# A nanobody against the strands of ribosomal protein bL21

A phenylalanine is the only aromatic residue in this site on bL21, a protein of the bacterial large ribosomal subunit. It lies among aliphatic side chains, small polar residues and several carboxylates.

Target sequence: MYAVIVSGGKQHRVKEGETLKLEKLEVETGGSVEFDRVLLVANGDDVKVGAPVVEGAKVTAEVVSHGRHDKVNIIKFRRRKHHMKRQGHRQWFTEVKITGIQG

Starting nanobody (VHH): EVQLVESGGGLVQPGGSLRLSCAASGFTFNYYNMSWVRQAPGKGLEWVATINHNGRDAYYVDSVKGRFTISRDNAKKSLYLQMNSLRAEDTAVYYCARETIVFHDDDRPEEKYHRGQGTLVTVSS

Modelled complex:
Amino acid sequence: MYAVIVSGGKQHRVKEGETLKLEKLEVETGGSVEFDRVLLVANGDDVKVGAPVVEGAKVTAEVVSHGRHDKVNIIKFRRRKHHMKRQGHRQWFTEVKITGIQG
Amino acid sequence: EVQLVESGGGLVQPGGSLRLSCAASGFTFNYYNMSWVRQAPGKGLEWVATINHNGRDAYYVDSVKGRFTISRDNAKKSLYLQMNSLRAEDTAVYYCARETIVFHDDDRPEEKYHRGQGTLVTVSS
């Protein structure tokens, strides 16, 4: 069984028990989260497709950690030396563990 | 609808023990982390403890560490708080709580907070 959710403007295929990295969520580590923007729920051959979302479906998760993606530092040093704006800042992510799919 | 019903409160002497229970219904219990919060007379809500969805990780406010134990039974859809070595400052109404942050289409999070009616714990010397 899997679902497709939207987070950070991107679609994510998720399964219960899976850990995945999402665009930053403003939720403390250990917090419970719920995604009610579910585009698809598949249980074997039984597939529910949203129009645009699957009514009543949701995906629950808990926040495991927050972190930053690594970047190429050469571009960052060059921009600092030349008083460039904050281009090249690191992007934050939130790691979540899927606790359930309801749909 | 989400329903949370606390029980097990009462009057106890300092140094005594109580076990609080919470019966949950109207949602898939093992999908959510669960918490105990309390409100002392004339005070705001204080977070006490949280246990994760599968019961393997628990977190406590410093003032209760080593004295209180949060647990859950997912088969019975129940949350528990074992309170030992009780003190006068533990006097409060204790609430079973489910707090969830919901992410919608516009990515603005909505905080949803569910708690029961509470159970009164009085620690009297």
């Amino acid at each position: 069984m899997y679902a497709v959710i939207v987070s950070g403007g991107k679609q994510h295929r998720v399964k219960e028990g899976e850990t995945l990295k999402l665009e930053k969520l403003e939720v403390e580590t250990g917090g419970s989260v719920e995604f009610d923007r579910v585009l698809l729920v598949a249980n074997g051959d039984d597939v529910k497709v949203g129009a645009p979302v699957v009514e009543g479906a949701k995906v629950t998760a808990e926040v495991v950690s927050h972190g930053r993606h690594d970047k190429v530092n050469i571009i960052k040093f060059r921009r600092r030396k030349h008083h460039m704006k904050r281009q090249g800042h690191r992007q934050w992510f939130t790691e979540v563990k899927i606790t359930g799919i309801q749909g | 609808e989400v329903q949370l019903v606390e029980s097990g409160g009462g009057l106890v002497q300092p140094g005594g023990s109580l076990r609080l229970s919470c019966a949950a219904s109207g949602f898939t219990f093992n999908y959510y982390n669960m918490s105990w919060v309390r409100q002392a007379p004339g005070k705001g809500l204080e977070w006490v403890a949280t246990i994760n969805h599968n019961g393997r990780d628990a977190y406590y406010v410093d003032s209760v560490k080593g004295r209180f134990t949060i647990s859950r039974d997912n088969a019975k859809k129940s949350l528990y708080l074992q309170m030992n070595s009780l003190r006068a400052e533990d006097t409060a109404v204790y609430y079973c709580a489910r707090e969830t942050i919901v992410f919608h289409d516009d990515d603005r999070p909505e905080e949803k907070y569910h708690r029961g009616q509470g159970t009164l714990v009085t620690v009297s010397s």

Nothing was measured in a lab: every structure and every outcome was computed by a prediction model. Residues are numbered sequentially along each chain, without an antibody scheme, and belong to the binder unless marked as the target's.

In the starting model, CDR3 paired its backbone with target S32, E34 and D36, while CDR1 and CDR2 lay over target T60, E62 and T99. Each mutant was built on and compared with the baseline, the best design up to that point.

## CDR1 and the CDR3 strand

Binding was examined for Y31→N in CDR1 with I101→L in CDR3, and the prediction was a large loss against the baseline. Y31 had rested on target T60, T99 and G100, while I101 had touched target V27 and paired its backbone with target S32 and E34. The mutant could not be placed reliably, so the lost ring and the altered branching could not be told apart as causes.

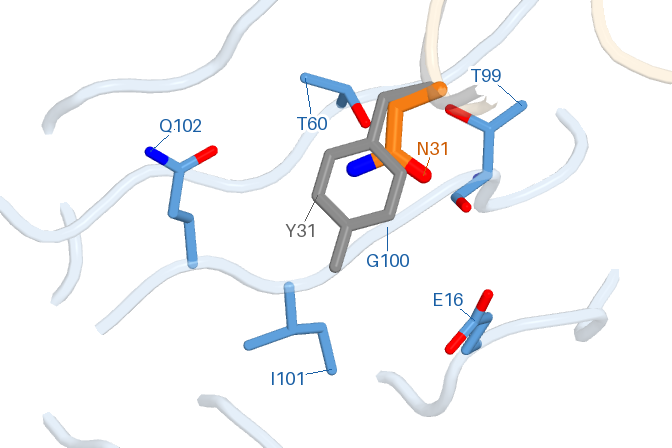
Y31→N overlaid on the baseline pose near target T60, T99 and G100, with the old side chain gray, the new one orange and target residues blue. In every panel, a dashed line is a polar contact in that particular model; the description keeps to bonds found in a majority of the models.

Together, Y31→F, T100→P and F103→Y left the predicted hold far looser. In CDR3, T100 had lain along target S32, V33 and E34, and F103 against target L25, V27, V33 and F35. No dependable pose emerged. Proline may have distorted the backbone beside the paired strand, but a hydroxyl was also removed at 31 and added at 103.

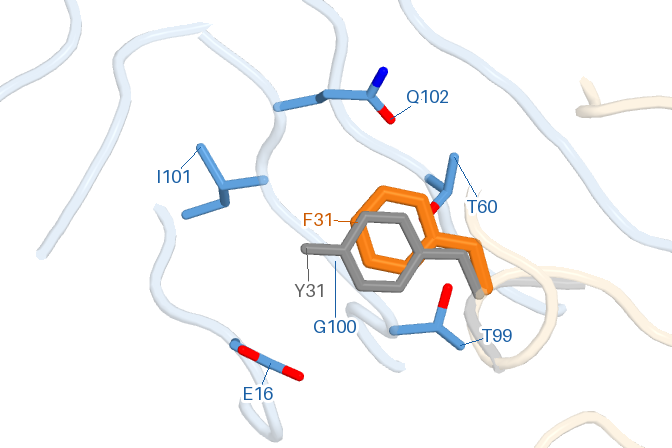
Y31→F overlaid on the baseline pose, beside target T60, T99 and Q102.

According to the model, D106→N probably did not alter affinity. Neither side chain made a lasting contact with the target from this CDR3 position, which may be why removing the charge mattered so little. The baseline kept D106.

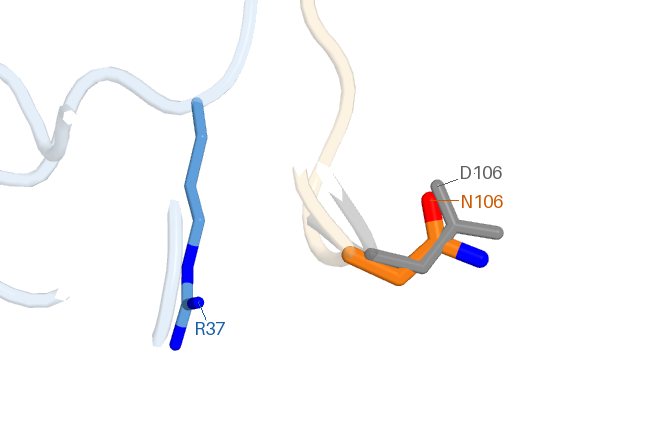
D106→N, shown with target R37.

Given F103→G, the model expected greatly diminished binding. The ring had covered the hydrophobic patch of target L25, V27, V33 and F35, and its backbone had hydrogen-bonded to target E34 and D36. The glycine mutant had no trustworthy placement. Glycine would leave the patch exposed and make the pairing strand more flexible, and either could explain the loss.

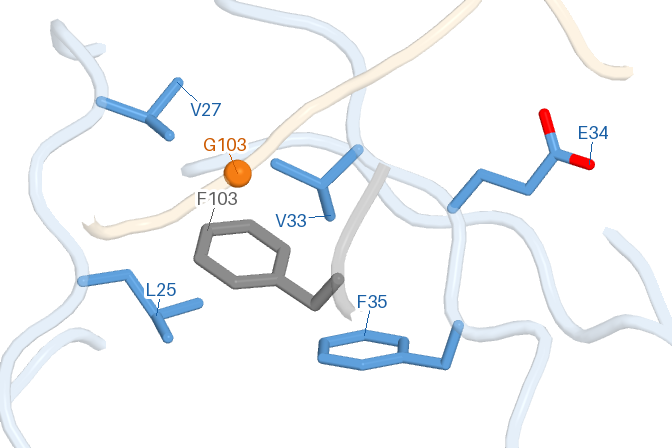
F103→G overlaid on the baseline pose, among target L25, V27, V33 and F35.

With Y31→Q alone, predicted engagement fell far below the baseline. Tyrosine had combined packing on target T60, T99 and G100 with a backbone hydrogen bond to target T99. The model found no convincing pose for the mutant, suggesting that a flexible amide could not replace a broad, flat ring.

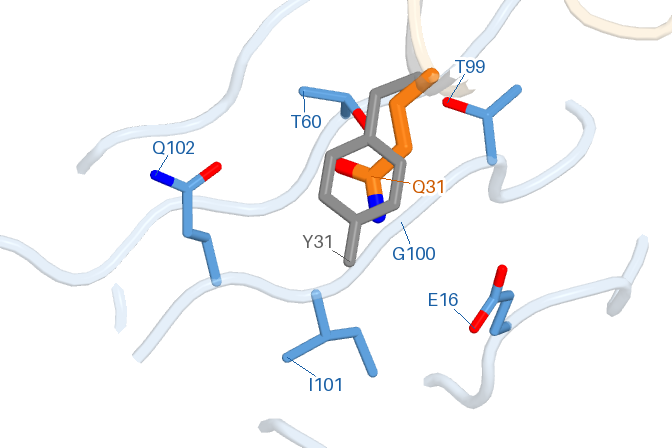
Y31→Q overlaid on the baseline pose, near target T60, T99 and G100.

## The flanks of the paired strand and CDR2

Y32→H, E99→H and D105→E were evaluated together and badly hurt predicted binding. Y32 in CDR1 had leaned on target T60. In CDR3, E99 had grazed target S32, and D105 had formed a salt bridge with target R37. The mutant's placement was uncertain. A smaller ring at 32 or a longer acid at 105 might have fitted poorly, but no swap was isolated.

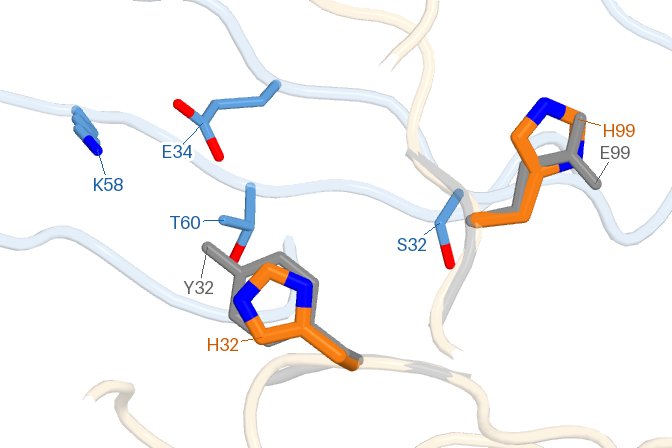
Y32→H and E99→H, with target S32, E34, K58 and T60.

For the mutant combining H53→Y, T100→V and V102→T, the computed result was a large loss. H53 in CDR2 had hydrogen-bonded to target E62 and touched target T99. T100 had lain along the target strand, and V102 against target E34. With no reliable pose to inspect, the contacts could not show which swap was responsible.

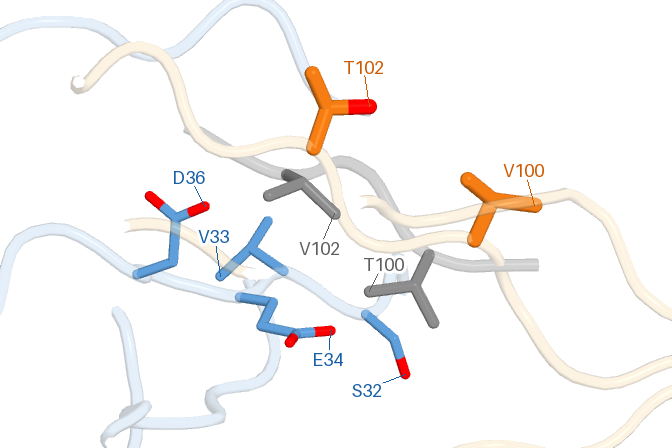
T100→V and V102→T overlaid on the baseline pose, along target S32, V33, E34 and D36.

N52→G in CDR2 left the modelled grip looser than the baseline's. Both residues only brushed target E62, and the differences appeared at target S32. There, N33 traded its backbone hydrogen bond for a packing contact, and T100 lost its contact. Asparagine may therefore have helped hold the neighboring loops in position.

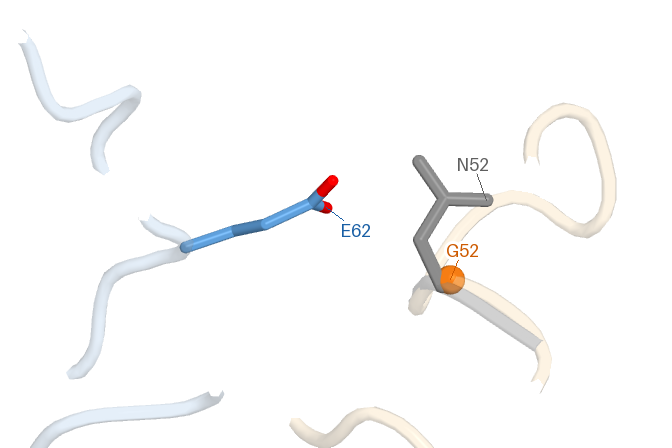
N52→G near target E62, with the old binder overlaid on the new pose.

## CDR1 over the target threonines

Y31→L with Y32→D probably lowered affinity sharply, in the model's estimate. Both tyrosines had pressed on target T60, and the mutant lacked a credible pose. Leucine kept hydrophobicity without the flat face, while aspartate brought a charge toward an already acidic site. Either could have contributed.

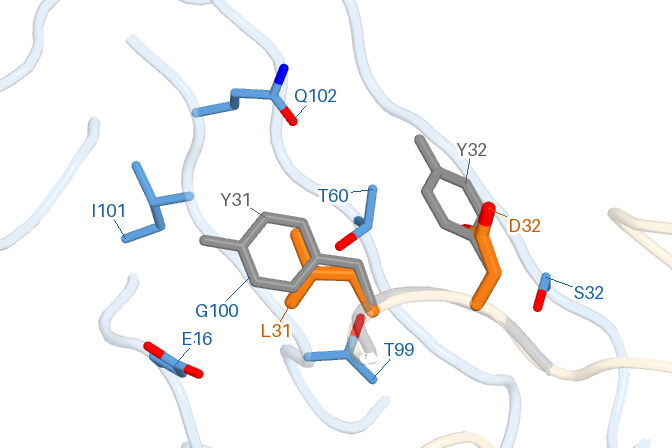
Y31→L and Y32→D overlaid on the baseline pose, near target S32, T60 and T99.

With Y31→D, much weaker binding was expected. The model could not settle on a placement. A short carboxylate would cover little of target T60, T99 and G100 and be costly to shield from water. As with glutamine, loss of the ring's packing seemed the simplest explanation.

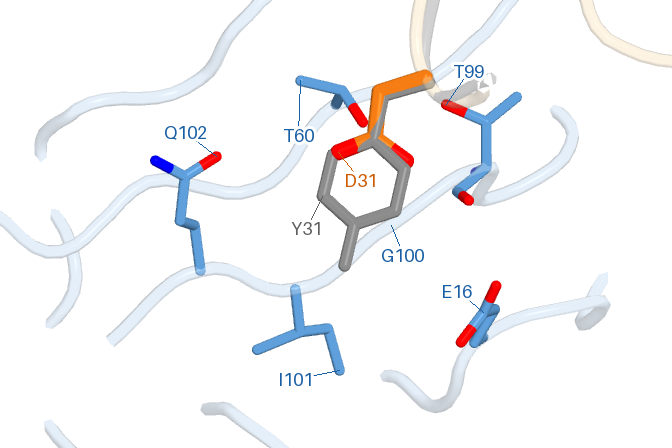
Y31→D overlaid on the baseline pose, beside target T60, T99 and G100.

## Packing around target S32 and E62

The predicted effect of T100→V alone was improved engagement. Valine lay against target S32, V33 and E34, just as threonine had. The two have nearly the same shape, so a methyl in place of the hydroxyl probably made burial easier while keeping the β-branching that suits a strand. This mutant became the baseline.

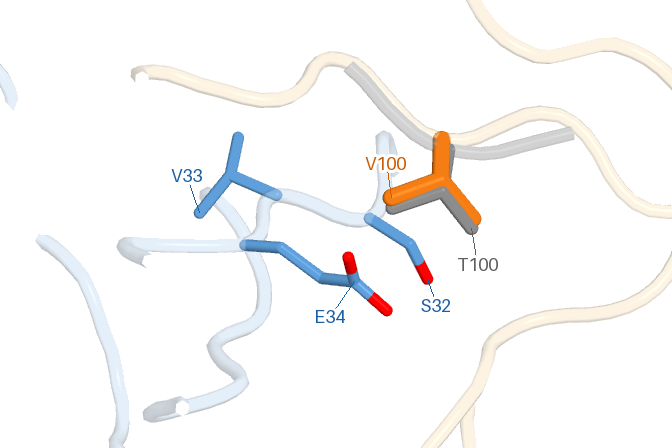
T100→V against target S32, V33 and E34.

N33→A in CDR1 and H53→Y in CDR2 were evaluated as a pair and helped predicted binding. Alanine gave up asparagine's hydrogen bond to the backbone of target G30 and its contact with target E62, but kept the backbone bond to target S32. Y53 covered target E62 and T99, whereas H53 in this baseline had reached only target T99. The smaller residue may have made room for the larger one, and both swaps were carried forward.

Since V100 and Y53 now coexisted, their earlier loss alongside V102→T pointed to that third swap, or to Y53 fitting poorly while N33 remained.

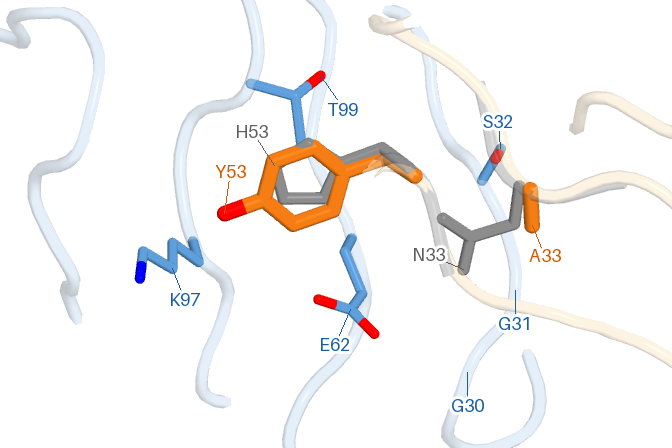
H53→Y and N33→A, with target G30, S32, E62 and T99.

When binding was computed for I101→V, the result was parity with the baseline. Valine preserved the contact with target V27 and the backbone pairing with target S32 and E34, so isoleucine's extra carbon appeared dispensable. The baseline was unchanged.

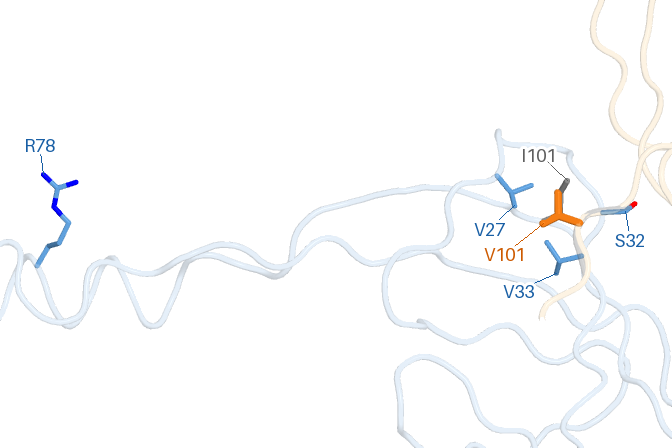
I101→V beside target V27, S32 and V33.

## The rim and the aromatic contacts

T28→Q in CDR1 left the predicted hold about as it was. Threonine's hydrogen bond to target Q102 gave way to a glancing contact, and Y31 lost touch with target T60. These contacts apparently contributed little, perhaps because water readily replaces an exposed hydrogen bond. The swap was not kept.

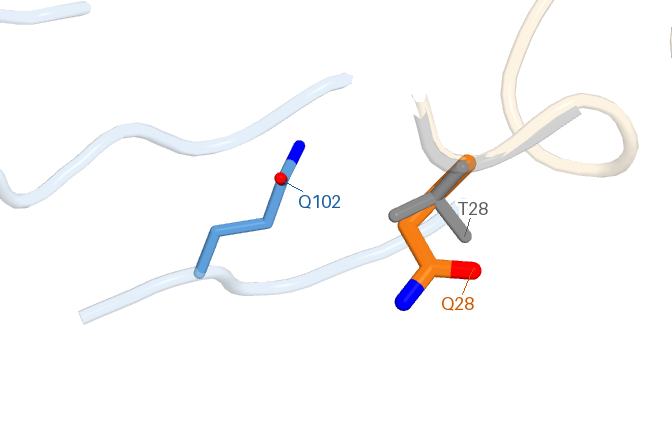
T28→Q next to target Q102.

The model indicated that A33→S with F103→Y probably made no difference to affinity. Serine added a hydrogen bond to the backbone of target G30. Tyrosine retained the strand pairing and the packing on target L25, V33 and F35, lost target V27, and hydrogen-bonded to the backbone of target E26. The patch seemed to accept either ring, although the two swaps could have offset each other. Neither was adopted.

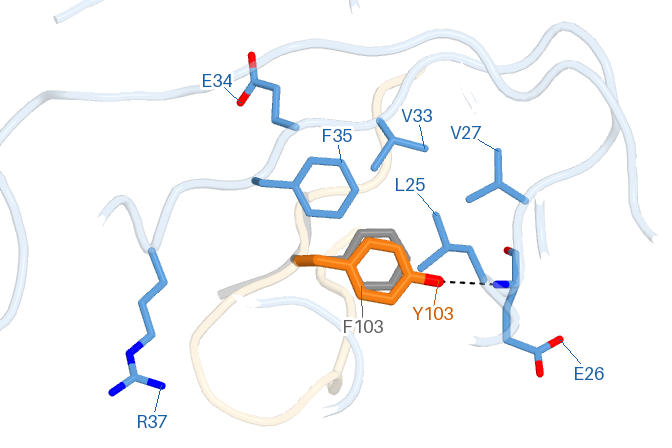
F103→Y among target L25, E26, V27, V33 and F35.

Given Y31→Q and V100→L, the model expected severely diminished binding. Y31 had by now also reached target Q102, and V100 had lain along target S32, V33 and E34. No reliable pose remained. Glutamine at 31 had already been damaging alone, so this mutant said little about leucine at 100.

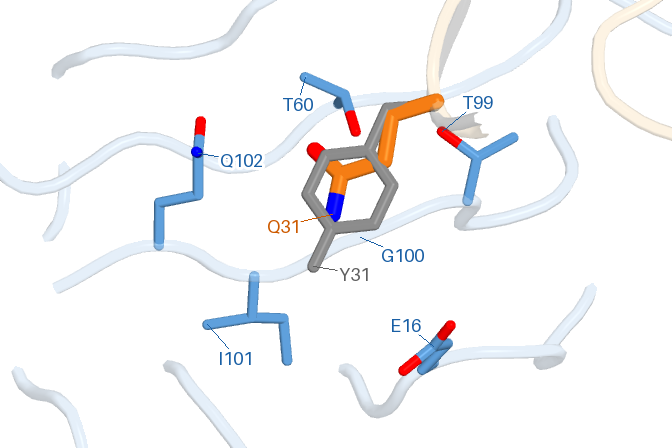
Y31→Q overlaid on the baseline pose, near target T60, T99, G100 and Q102.

Under Y32→Q with A33→S, modelled engagement was greatly reduced. In this baseline, Y32 had hydrogen-bonded to target E34 and packed against target E34 and T60. Glutamine merely skimmed target S32 and T60. Serine again bonded to target G30, and V102 gained a contact with target D36, but these did not compensate. Because S33 had been tolerated in another pair, losing Y32 was the likelier cause.

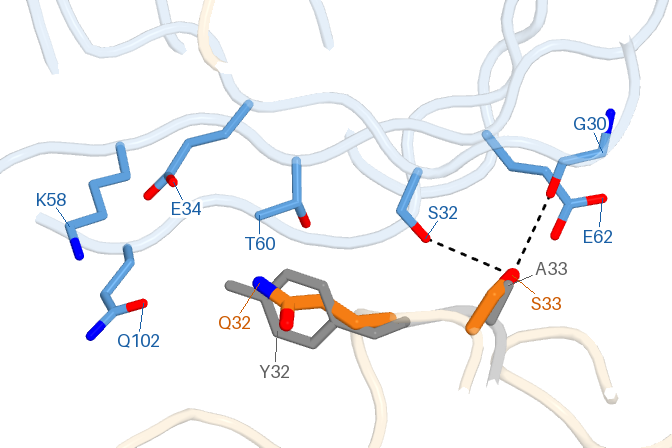
Y32→Q and A33→S, with target G30, S32, E34 and T60.

## CDR3 beside the target loop

E99→K, I101→V and K112→I, all in CDR3, were evaluated together and helped predicted binding. E99 had only grazed target S32, whereas lysine formed a salt bridge with target E28. V101 kept isoleucine's contacts and had been neutral alone, and position 112 made no lasting target contact before or after. Charge reversal near an acidic loop was the most plausible source of the gain, though it was not tested separately. All three swaps were kept.

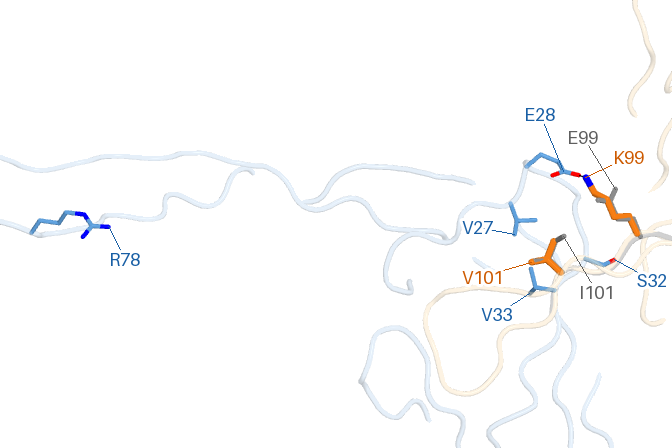
I101→V and E99→K, with target V27, E28, S32 and V33.

## The whole interface

That mutant was the best design overall, with predicted binding far better than the start's. It carried N33→A, H53→Y, E99→K, T100→V, I101→V and K112→I.

Final sequence: EVQLVESGGGLVQPGGSLRLSCAASGFTFNYYAMSWVRQAPGKGLEWVATINYNGRDAYYVDSVKGRFTISRDNAKKSLYLQMNSLRAEDTAVYYCARKVVVFHDDDRPEEIYHRGQGTLVTVSS

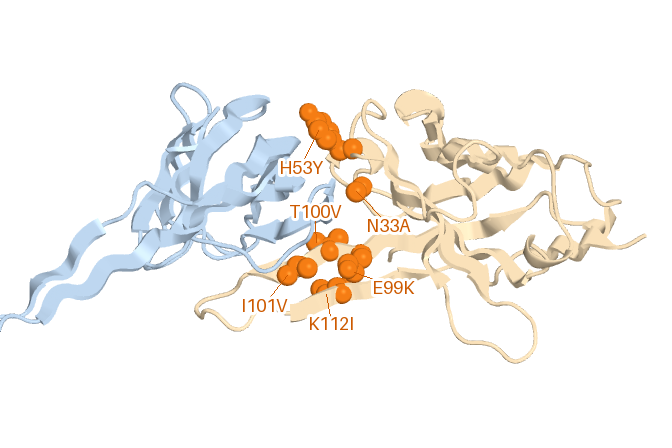
The final complex, with the target pale blue, the binder pale orange and side chains that differ from the start as orange spheres.

The predictions favored a CDR3 that paired with the backbone of target S32, E34 and D36 through positions 101 and 103. Along that strand they favored compact, β-branched hydrophobic residues: valine at 100, valine or isoleucine at 101, and probably valine at 102. Position 103 called for an aromatic ring over the patch around target F35.

In CDR1, the model preferred tyrosine at 31 over target T60, T99 and G100, and probably also at 32 against target E34 and T60. Near target E62 it favored asparagine at 52, and alanine at 33 combined with tyrosine at 53. Lysine at 99 appeared to suit target E28, while positions 28 and 106 tolerated the polar swaps tried.

The changes to avoid, on these predictions, were glycine at 103 or 52 and glutamine or aspartate at 31. Replacing Y32, or placing proline at 100 or threonine at 102, also looked risky, although each was seen only alongside other swaps.